# Antibody Fv design against Paracoccus alkanivorans FlhA

Target, flagellar biosynthesis protein FlhA (possibly a single domain): MEALQLHPAWEAEFVKSDGETGRGGGGAITPALSGKLTEAVRKALAENLSSRVVILAPDHRRRMIRAVLASNGIATPVIGLEEVDTSADLHLAGTVQAA

Starting Fv, heavy (HC) and light (LC) chains each numbered sequentially: VH: EVKLLESGGGLVQPGGSQKLSCAASGFTFSDFSMSWVRQAPGKGLEWIGEIKPDGSTTNYTPSLKDKFIISRDNAKNTLYLQMSKVRSEDTALYYCARNYLRSLDYWGQGTTLTVSS VL: DIVMTQAAFSNPVTLGTSASISCRSSKSFENLIAKMALYWYLQKPGQSPQLLIYQGTILKSGVPDRFSSSGSGTDFTLRISRVEAEDVGVYYCAQSAQKPVTFGGGTKLEIK

All structures and effects on binding are a model's predictions, not measurements.

## 1. HC p.Arg102Phe + LC p.Ile58Val

HC Arg102, in CDR-H3, hydrogen-bonds to the backbone of target Leu81 and Val84 and lies against Glu82. LC Ile58, in CDR-L2, touches target Pro8. Computationally, this pair greatly weakens binding. No reliable complex emerges, so the cause is uncertain, though phenylalanine cannot donate arginine's side-chain hydrogen bonds.

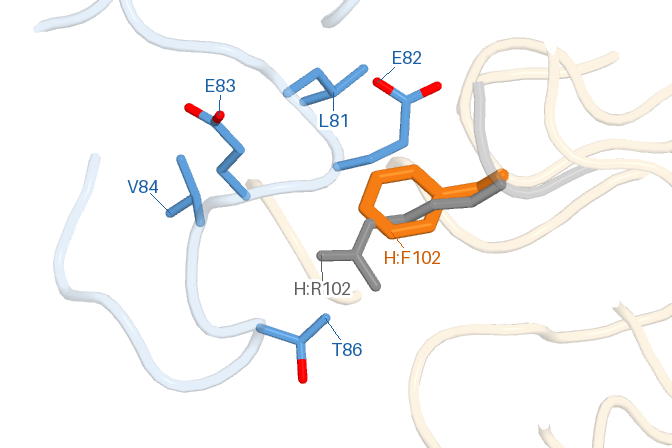
HC p.Arg102Phe near target Leu81, Glu82 and Val84, with the old side chain gray, the new one orange and the target blue. These views use one predicted model apiece and draw its polar contacts as dashes; the text follows the consensus of the predictions, so the two can differ.

## 2. HC p.Arg102Lys + LC p.Pro100Ser

The arginine that bonds to the target backbone becomes lysine, and LC Pro100 in CDR-L3, without steady contacts, becomes serine. Predicted affinity decreases relative to the best design so far. Lysine keeps only the target Glu82 contact, and HC Lys52 loses its salt bridge to target Glu83. Positive charge alone apparently cannot reproduce arginine's bonding.

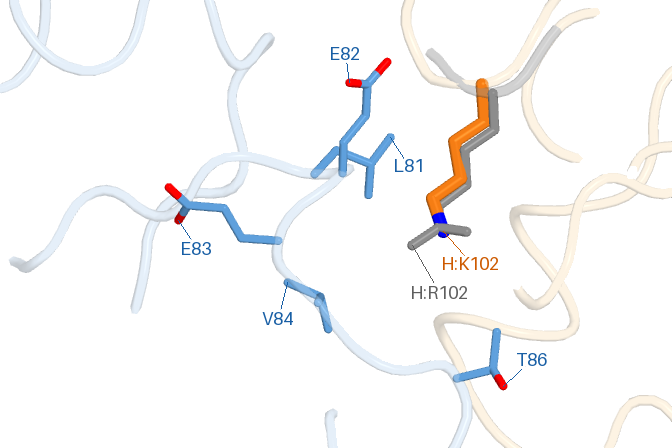
HC p.Arg102Lys near target Leu81, Glu82 and Val84.

## 3. HC p.Arg102Val + LC p.Ala34Phe

Alongside the backbone-binding HC Arg102, this mutant changes LC Ala34, which grazes target Thr86 from CDR-L1. The combination appears to impair modelled binding. The valine touches target Leu81 and Glu82, and the phenylalanine meets Thr86. HC Lys52 switches from target Glu83 to Glu82, and HC Leu101 loses its backbone bond to Glu82. The added packing probably cannot repay the missing hydrogen bonds.

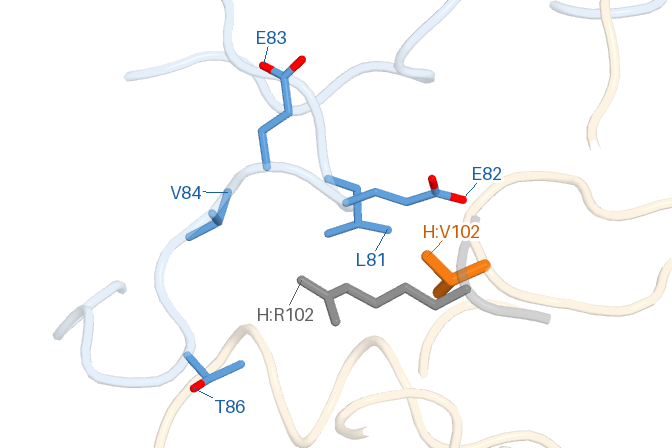
HC p.Arg102Val near target Leu81 and Glu82.

## 4. HC p.Arg102Tyr + LC p.Tyr54Phe

HC Arg102 gives up its place by target Leu81, Glu82 and Val84, while framework LC Tyr54, resting on target Pro8, loses its hydroxyl. The mutant's predicted affinity is lower. HC Tyr102 preserves both backbone bonds and LC Phe54 still meets Pro8, but the Glu82 contact and HC Lys52 salt bridge disappear. Losing a positive charge beside acidic residues may contribute.

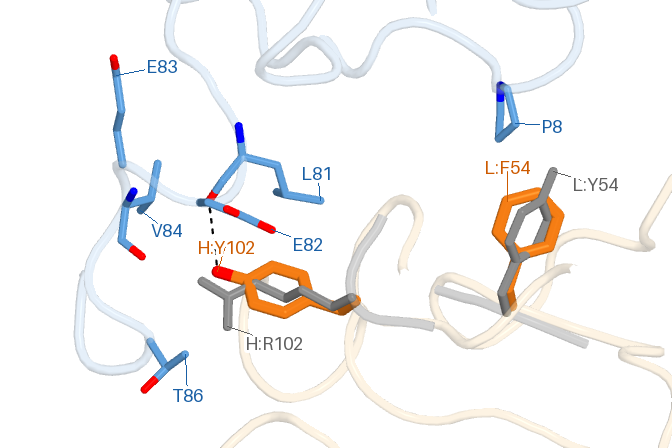
HC p.Arg102Tyr + LC p.Tyr54Phe near target Pro8, Leu81, Glu82 and Val84.

## 5. HC p.Tyr100Ser + HC p.Leu101Lys

In CDR-H3, Tyr100 covers target Glu11, Pro58 and His60. Leu101 contacts target Pro8, Pro58 and Leu81, and its backbone bonds to Glu82. According to the prediction, the mutant is much worse at holding the target. Its placement is uncertain; removing a ring and putting charge into a nonpolar patch could both hurt.

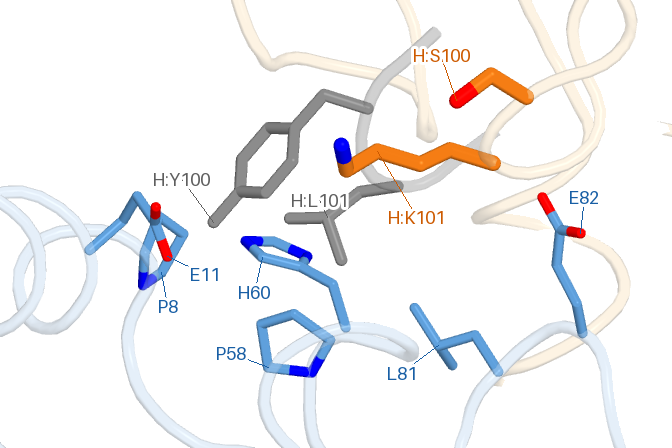
HC p.Tyr100Ser + HC p.Leu101Lys near target Pro8, Pro58, His60 and Leu81.

## 6. LC p.Ala37Pro + LC p.Ile58Val

Ala37, in CDR-L1, has no lasting target contact, while Ile58 leans on target Pro8. Against the best design so far, the mutant is expected to bind far more weakly. The model finds no dependable arrangement. Proline might distort the loop, but the valine's share is unknown.

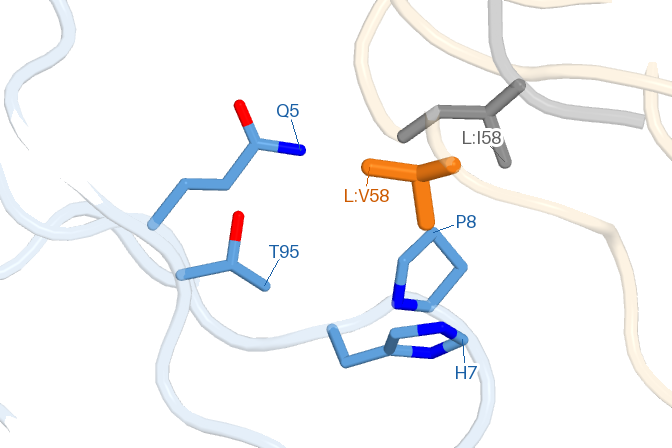
LC p.Ile58Val near target His7 and Pro8.

## 7. HC p.Asp31Val + LC p.Tyr54Asp

HC Asp31, in CDR-H1, touches target His60, and LC Tyr54 lies on target Pro8. The calculation gives much weaker binding. Without a trustworthy complex, neither replacement can be singled out, although a small charged residue seems a poor substitute for a ring against proline.

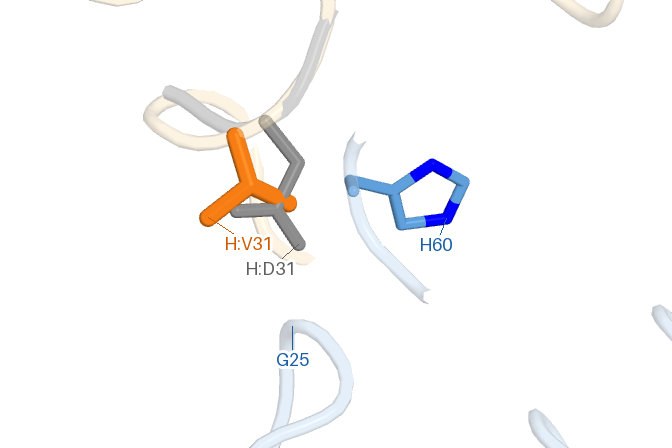
HC p.Asp31Val near target Gly25 and His60.

## 8. LC p.Leu32Asp + LC p.Ala97Val

Leu32, in CDR-L1, contacts target Leu90, His91 and Leu92. Ala97, in CDR-L3, bonds through its backbone to target Thr86. Computed affinity increases, making this the best design so far.

Asp32 leaves Leu90 but keeps the other two contacts and adds a hydrogen bond to the Leu92 backbone. Val97 retains its bond and now packs against Thr86, while LC Met36 reaches target Leu92. A polar anchor and closer packing may both help. The HC Lys52 salt bridge disappears, so it seems dispensable.

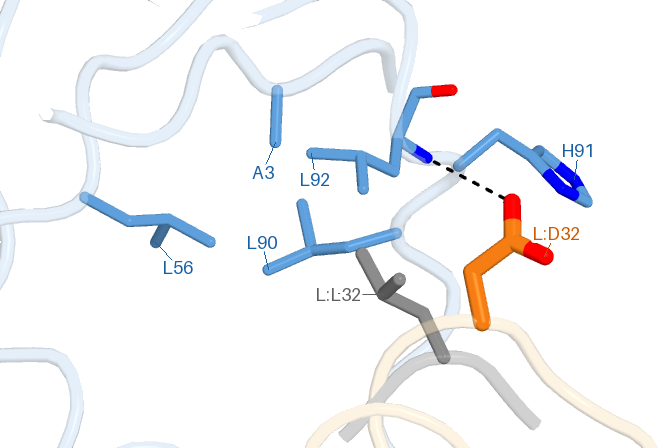
LC p.Leu32Asp near target Leu90, His91 and Leu92.

## 9. LC p.Asn31Asp + LC p.Ile33Phe

In CDR-L1, Asn31 hydrogen-bonds to the target Thr86 backbone, and Ile33 sits against Thr86 and Leu90. These replacements appear to impair predicted binding severely. Asp31 loses the bond, and although Phe33 additionally reaches target Leu81 and Val84, HC Leu101 and Arg102 lose their bonds to target Glu82. Aspartate lacks asparagine's amide donor, and the ring may crowd its neighbours.

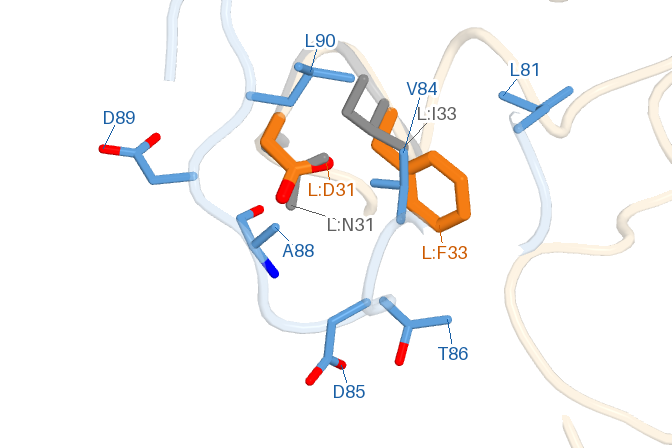
LC p.Asn31Asp + LC p.Ile33Phe near target Leu81, Val84, Thr86 and Leu90.

## 10. HC p.Leu101Asp + LC p.Ile58Val

HC Leu101 spans target Pro8, Pro58 and Leu81 and bonds to Glu82; LC Ile58 now touches target His7 and Pro8. Modelled affinity is lower than for the best design so far. The aspartate keeps only Leu81, the valine only Pro8, and neighbouring HC contacts loosen. A carboxylate probably suits neither this nonpolar patch nor nearby Glu82, though the valine may also contribute.

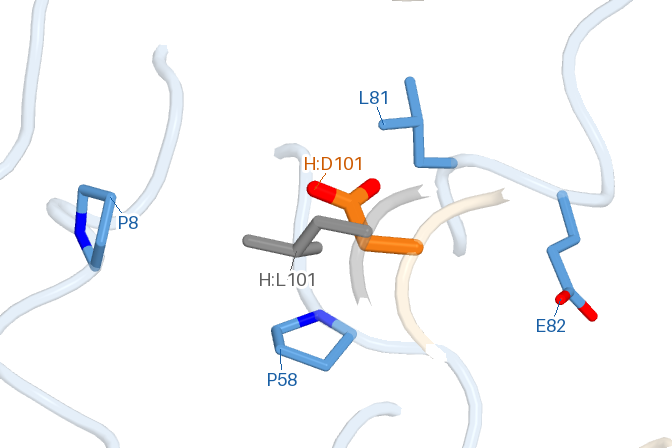
HC p.Leu101Asp near target Pro8, Pro58, Leu81 and Glu82.

## 11. HC p.Phe32Leu + HC p.Tyr100Phe

Phe32, in CDR-H1, touches target His60. Tyr100 covers target Pro8, Glu11, Pro58 and His60, here also bonding to the Pro8 backbone. The prediction makes the mutant better at holding the target, and both replacements carry forward. The packing partners persist without that bond, and LC Ile33 picks up target Val84. The ring seems to matter more than its hydroxyl, but the contacts do not clearly explain the gain.

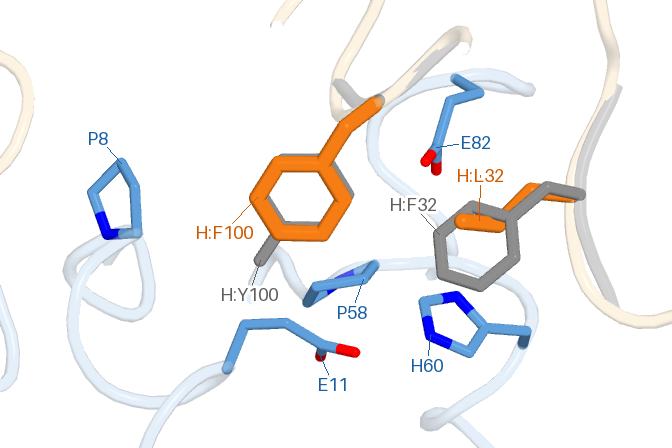
HC p.Phe32Leu + HC p.Tyr100Phe near target Pro8, Glu11, Pro58 and His60.

## 12. HC p.Phe100Tyr + LC p.Val97Ser

HC Phe100 covers target Pro8, Glu11, Pro58 and His60, while LC Val97 packs against and bonds to target Thr86. Versus the best design so far, the mutant is predicted to bind more weakly. Tyrosine keeps the same partners, and serine still touches and bonds to Thr86. With contacts so similar, a preference for nonpolar side chains is only a tentative explanation.

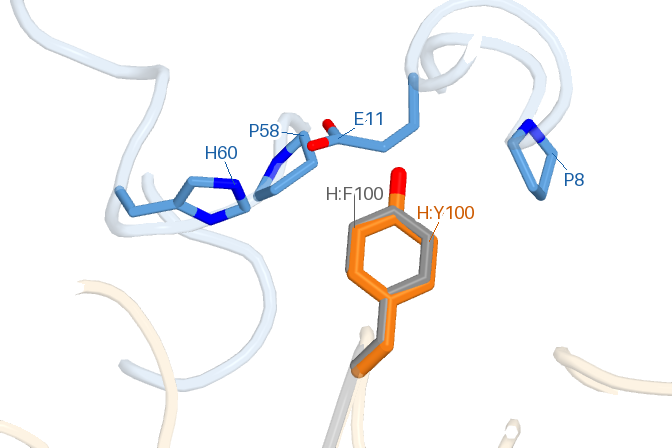
HC p.Phe100Tyr near target Pro8, Glu11, Pro58 and His60.

## 13. HC p.Arg102Thr + LC p.Asn31Tyr

HC Arg102 now bonds to the backbone of target Leu81, Glu82 and Val84, whereas LC Asn31 only brushes target Thr86, Ser87 and Ala88. Computationally, binding is about unchanged, and the mutant is not kept. Threonine merely touches Glu82, but tyrosine packs against target Ala88 and Asp89, and LC Asp32 gains a backbone bond with target Leu90. LC gains may offset HC losses.

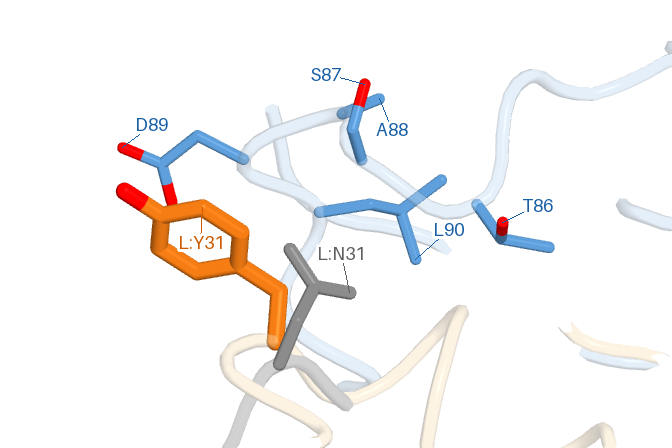
LC p.Asn31Tyr near target Thr86, Ala88 and Asp89.

## 14. HC p.Phe27Tyr + LC p.Tyr54Phe

HC Phe27, in CDR-H1, makes no steady target contact, and LC Tyr54 rests on target Pro8. Predicted affinity is roughly maintained, so the best design so far stands. Both new rings behave like the old ones. The LC Tyr54 hydroxyl therefore looks unnecessary, suggesting that HC p.Arg102Tyr is the costly replacement in mutant 4.

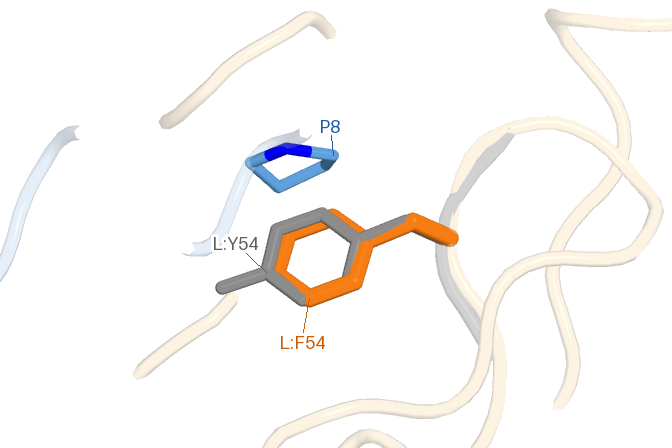
LC p.Tyr54Phe near target Pro8.

## 15. HC p.Asp31Trp + LC p.Asn31Asp

HC Asp31 contacts target His60, and LC Asn31 skims target Thr86 to Ala88. The pair appears to impair computed binding greatly. Tryptophan adds target Gly24 and Gly25, but HC Phe100 loses target Pro8 and LC Ile33 loses target Val84. LC Asp31 makes only faint contact. It also occurs in mutant 9, so its charge near target Asp85 and Asp89 is suspect, though never tested alone.

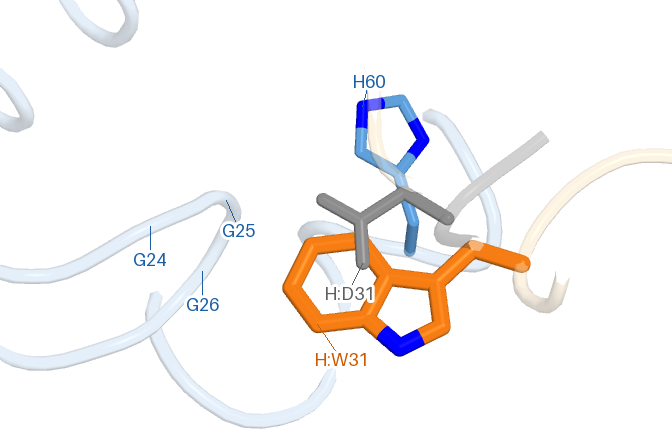
HC p.Asp31Trp near target Gly24, Gly25 and His60.

## 16. HC p.Phe27Thr + HC p.Phe100Val

Phe27 has no stable target partner, while Phe100 spans target Pro8, Glu11, Pro58 and His60. Expected affinity is far lower. Val100 misses Pro8, HC Asp31 leaves His60, and LC Gln55 loses its bond to target Gln5. New contacts, including a salt bridge from HC Arg98 to target Glu11, do not compensate. Valine may be too small, and Thr27 could unsettle CDR-H1.

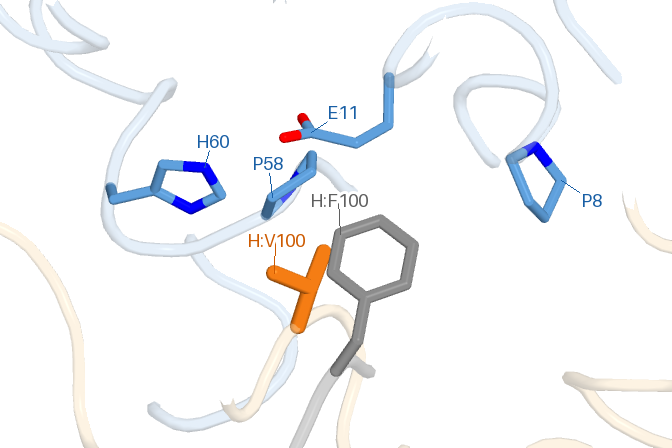
HC p.Phe100Val near target Pro8, Glu11, Pro58 and His60.

## 17. LC p.Ile33Met + LC p.Val101Pro

Ile33 contacts target Val84, Thr86 and Leu90, while Val101 in CDR-L3 has no steady partner. According to the prediction, the mutant holds the target better and becomes the best design so far. Met33 keeps those contacts and reaches target Leu56, plausibly because a long, flexible side chain fits this nonpolar site. Pro101 stays off the target but might stiffen its loop.

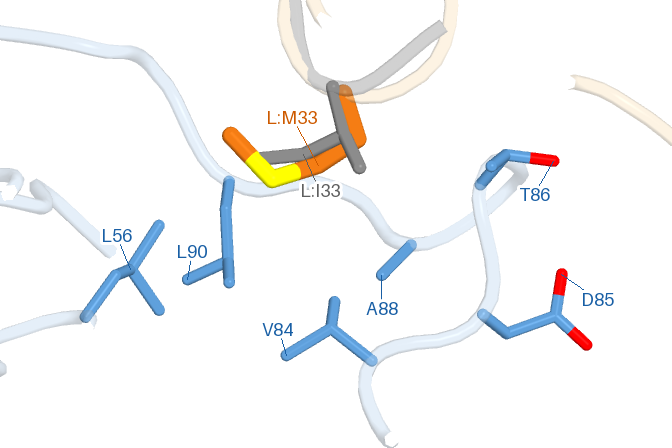
LC p.Ile33Met near target Leu56, Val84, Thr86 and Leu90.

## 18. HC p.Asp31Thr + HC p.Phe100Ser

Asp31 touches target His60, and Phe100 covers target Pro8, Glu11, Pro58 and His60. Against the best design so far, the mutant is modelled to bind much more weakly. Thr31 keeps His60, but Ser100 loses the ring's partners and only grazes target Glu82. As in mutants 5 and 16, the missing ring is a likely cause.

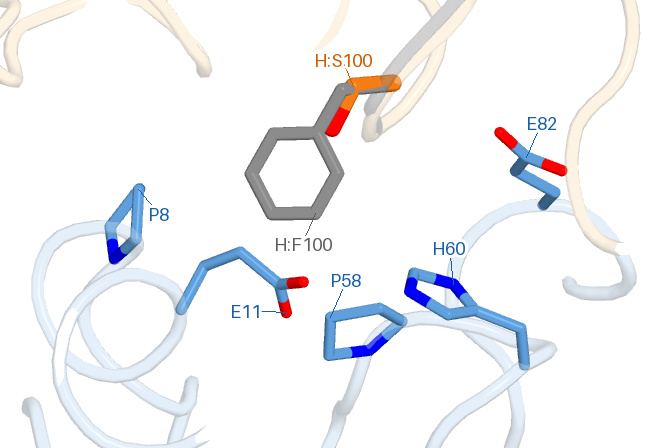
HC p.Phe100Ser near target Pro8, Glu11, Pro58 and His60.

## The final design

Mutant 17 is the best overall, with a confidently modelled interface and far better predicted binding than the start. It carries HC p.Phe32Leu + p.Tyr100Phe and LC p.Leu32Asp + p.Ile33Met + p.Ala97Val + p.Val101Pro.

Final sequence: VH: EVKLLESGGGLVQPGGSQKLSCAASGFTFSDLSMSWVRQAPGKGLEWIGEIKPDGSTTNYTPSLKDKFIISRDNAKNTLYLQMSKVRSEDTALYYCARNFLRSLDYWGQGTTLTVSS VL: DIVMTQAAFSNPVTLGTSASISCRSSKSFENDMAKMALYWYLQKPGQSPQLLIYQGTILKSGVPDRFSSSGSGTDFTLRISRVEAEDVGVYYCAQSVQKPPTFGGGTKLEIK

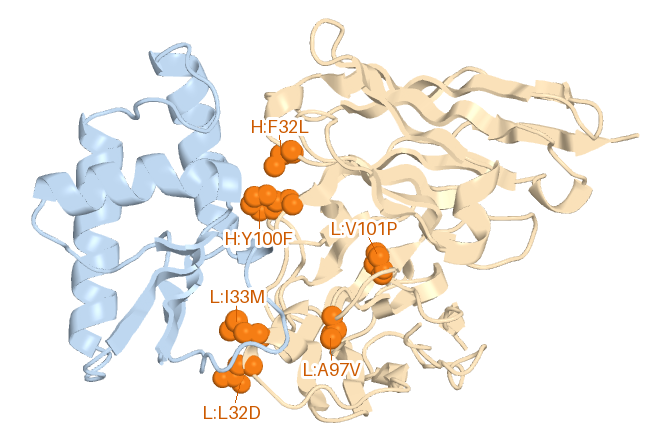
The final complex, with the target pale blue, the binder pale orange and side chains differing from the start as orange spheres.

## What the target wants

The predictions favor nonpolar cover for target Pro8, Pro58 and Leu81: an aromatic ring at HC 100, preferably phenylalanine, leucine at HC 101, and a ring at LC 54. HC Asp31 and Leu32 flank target His60. HC Arg102 supplies hydrogen bonds to the target backbone at Leu81, Glu82 and Val84, and its loss is tolerated only alongside LC p.Asn31Tyr.

Along target Val84 to Leu92, they favor a neutral residue at LC 31, a hydrogen-bond acceptor such as aspartate at LC 32, flexible methionine at LC 33 and valine at LC 97.

They disfavor small residues at HC 100, charge at HC 101, aspartate at LC 31 or 54, and shortening LC Ile58. Because every replacement is tested in a pair, these individual preferences remain inferences.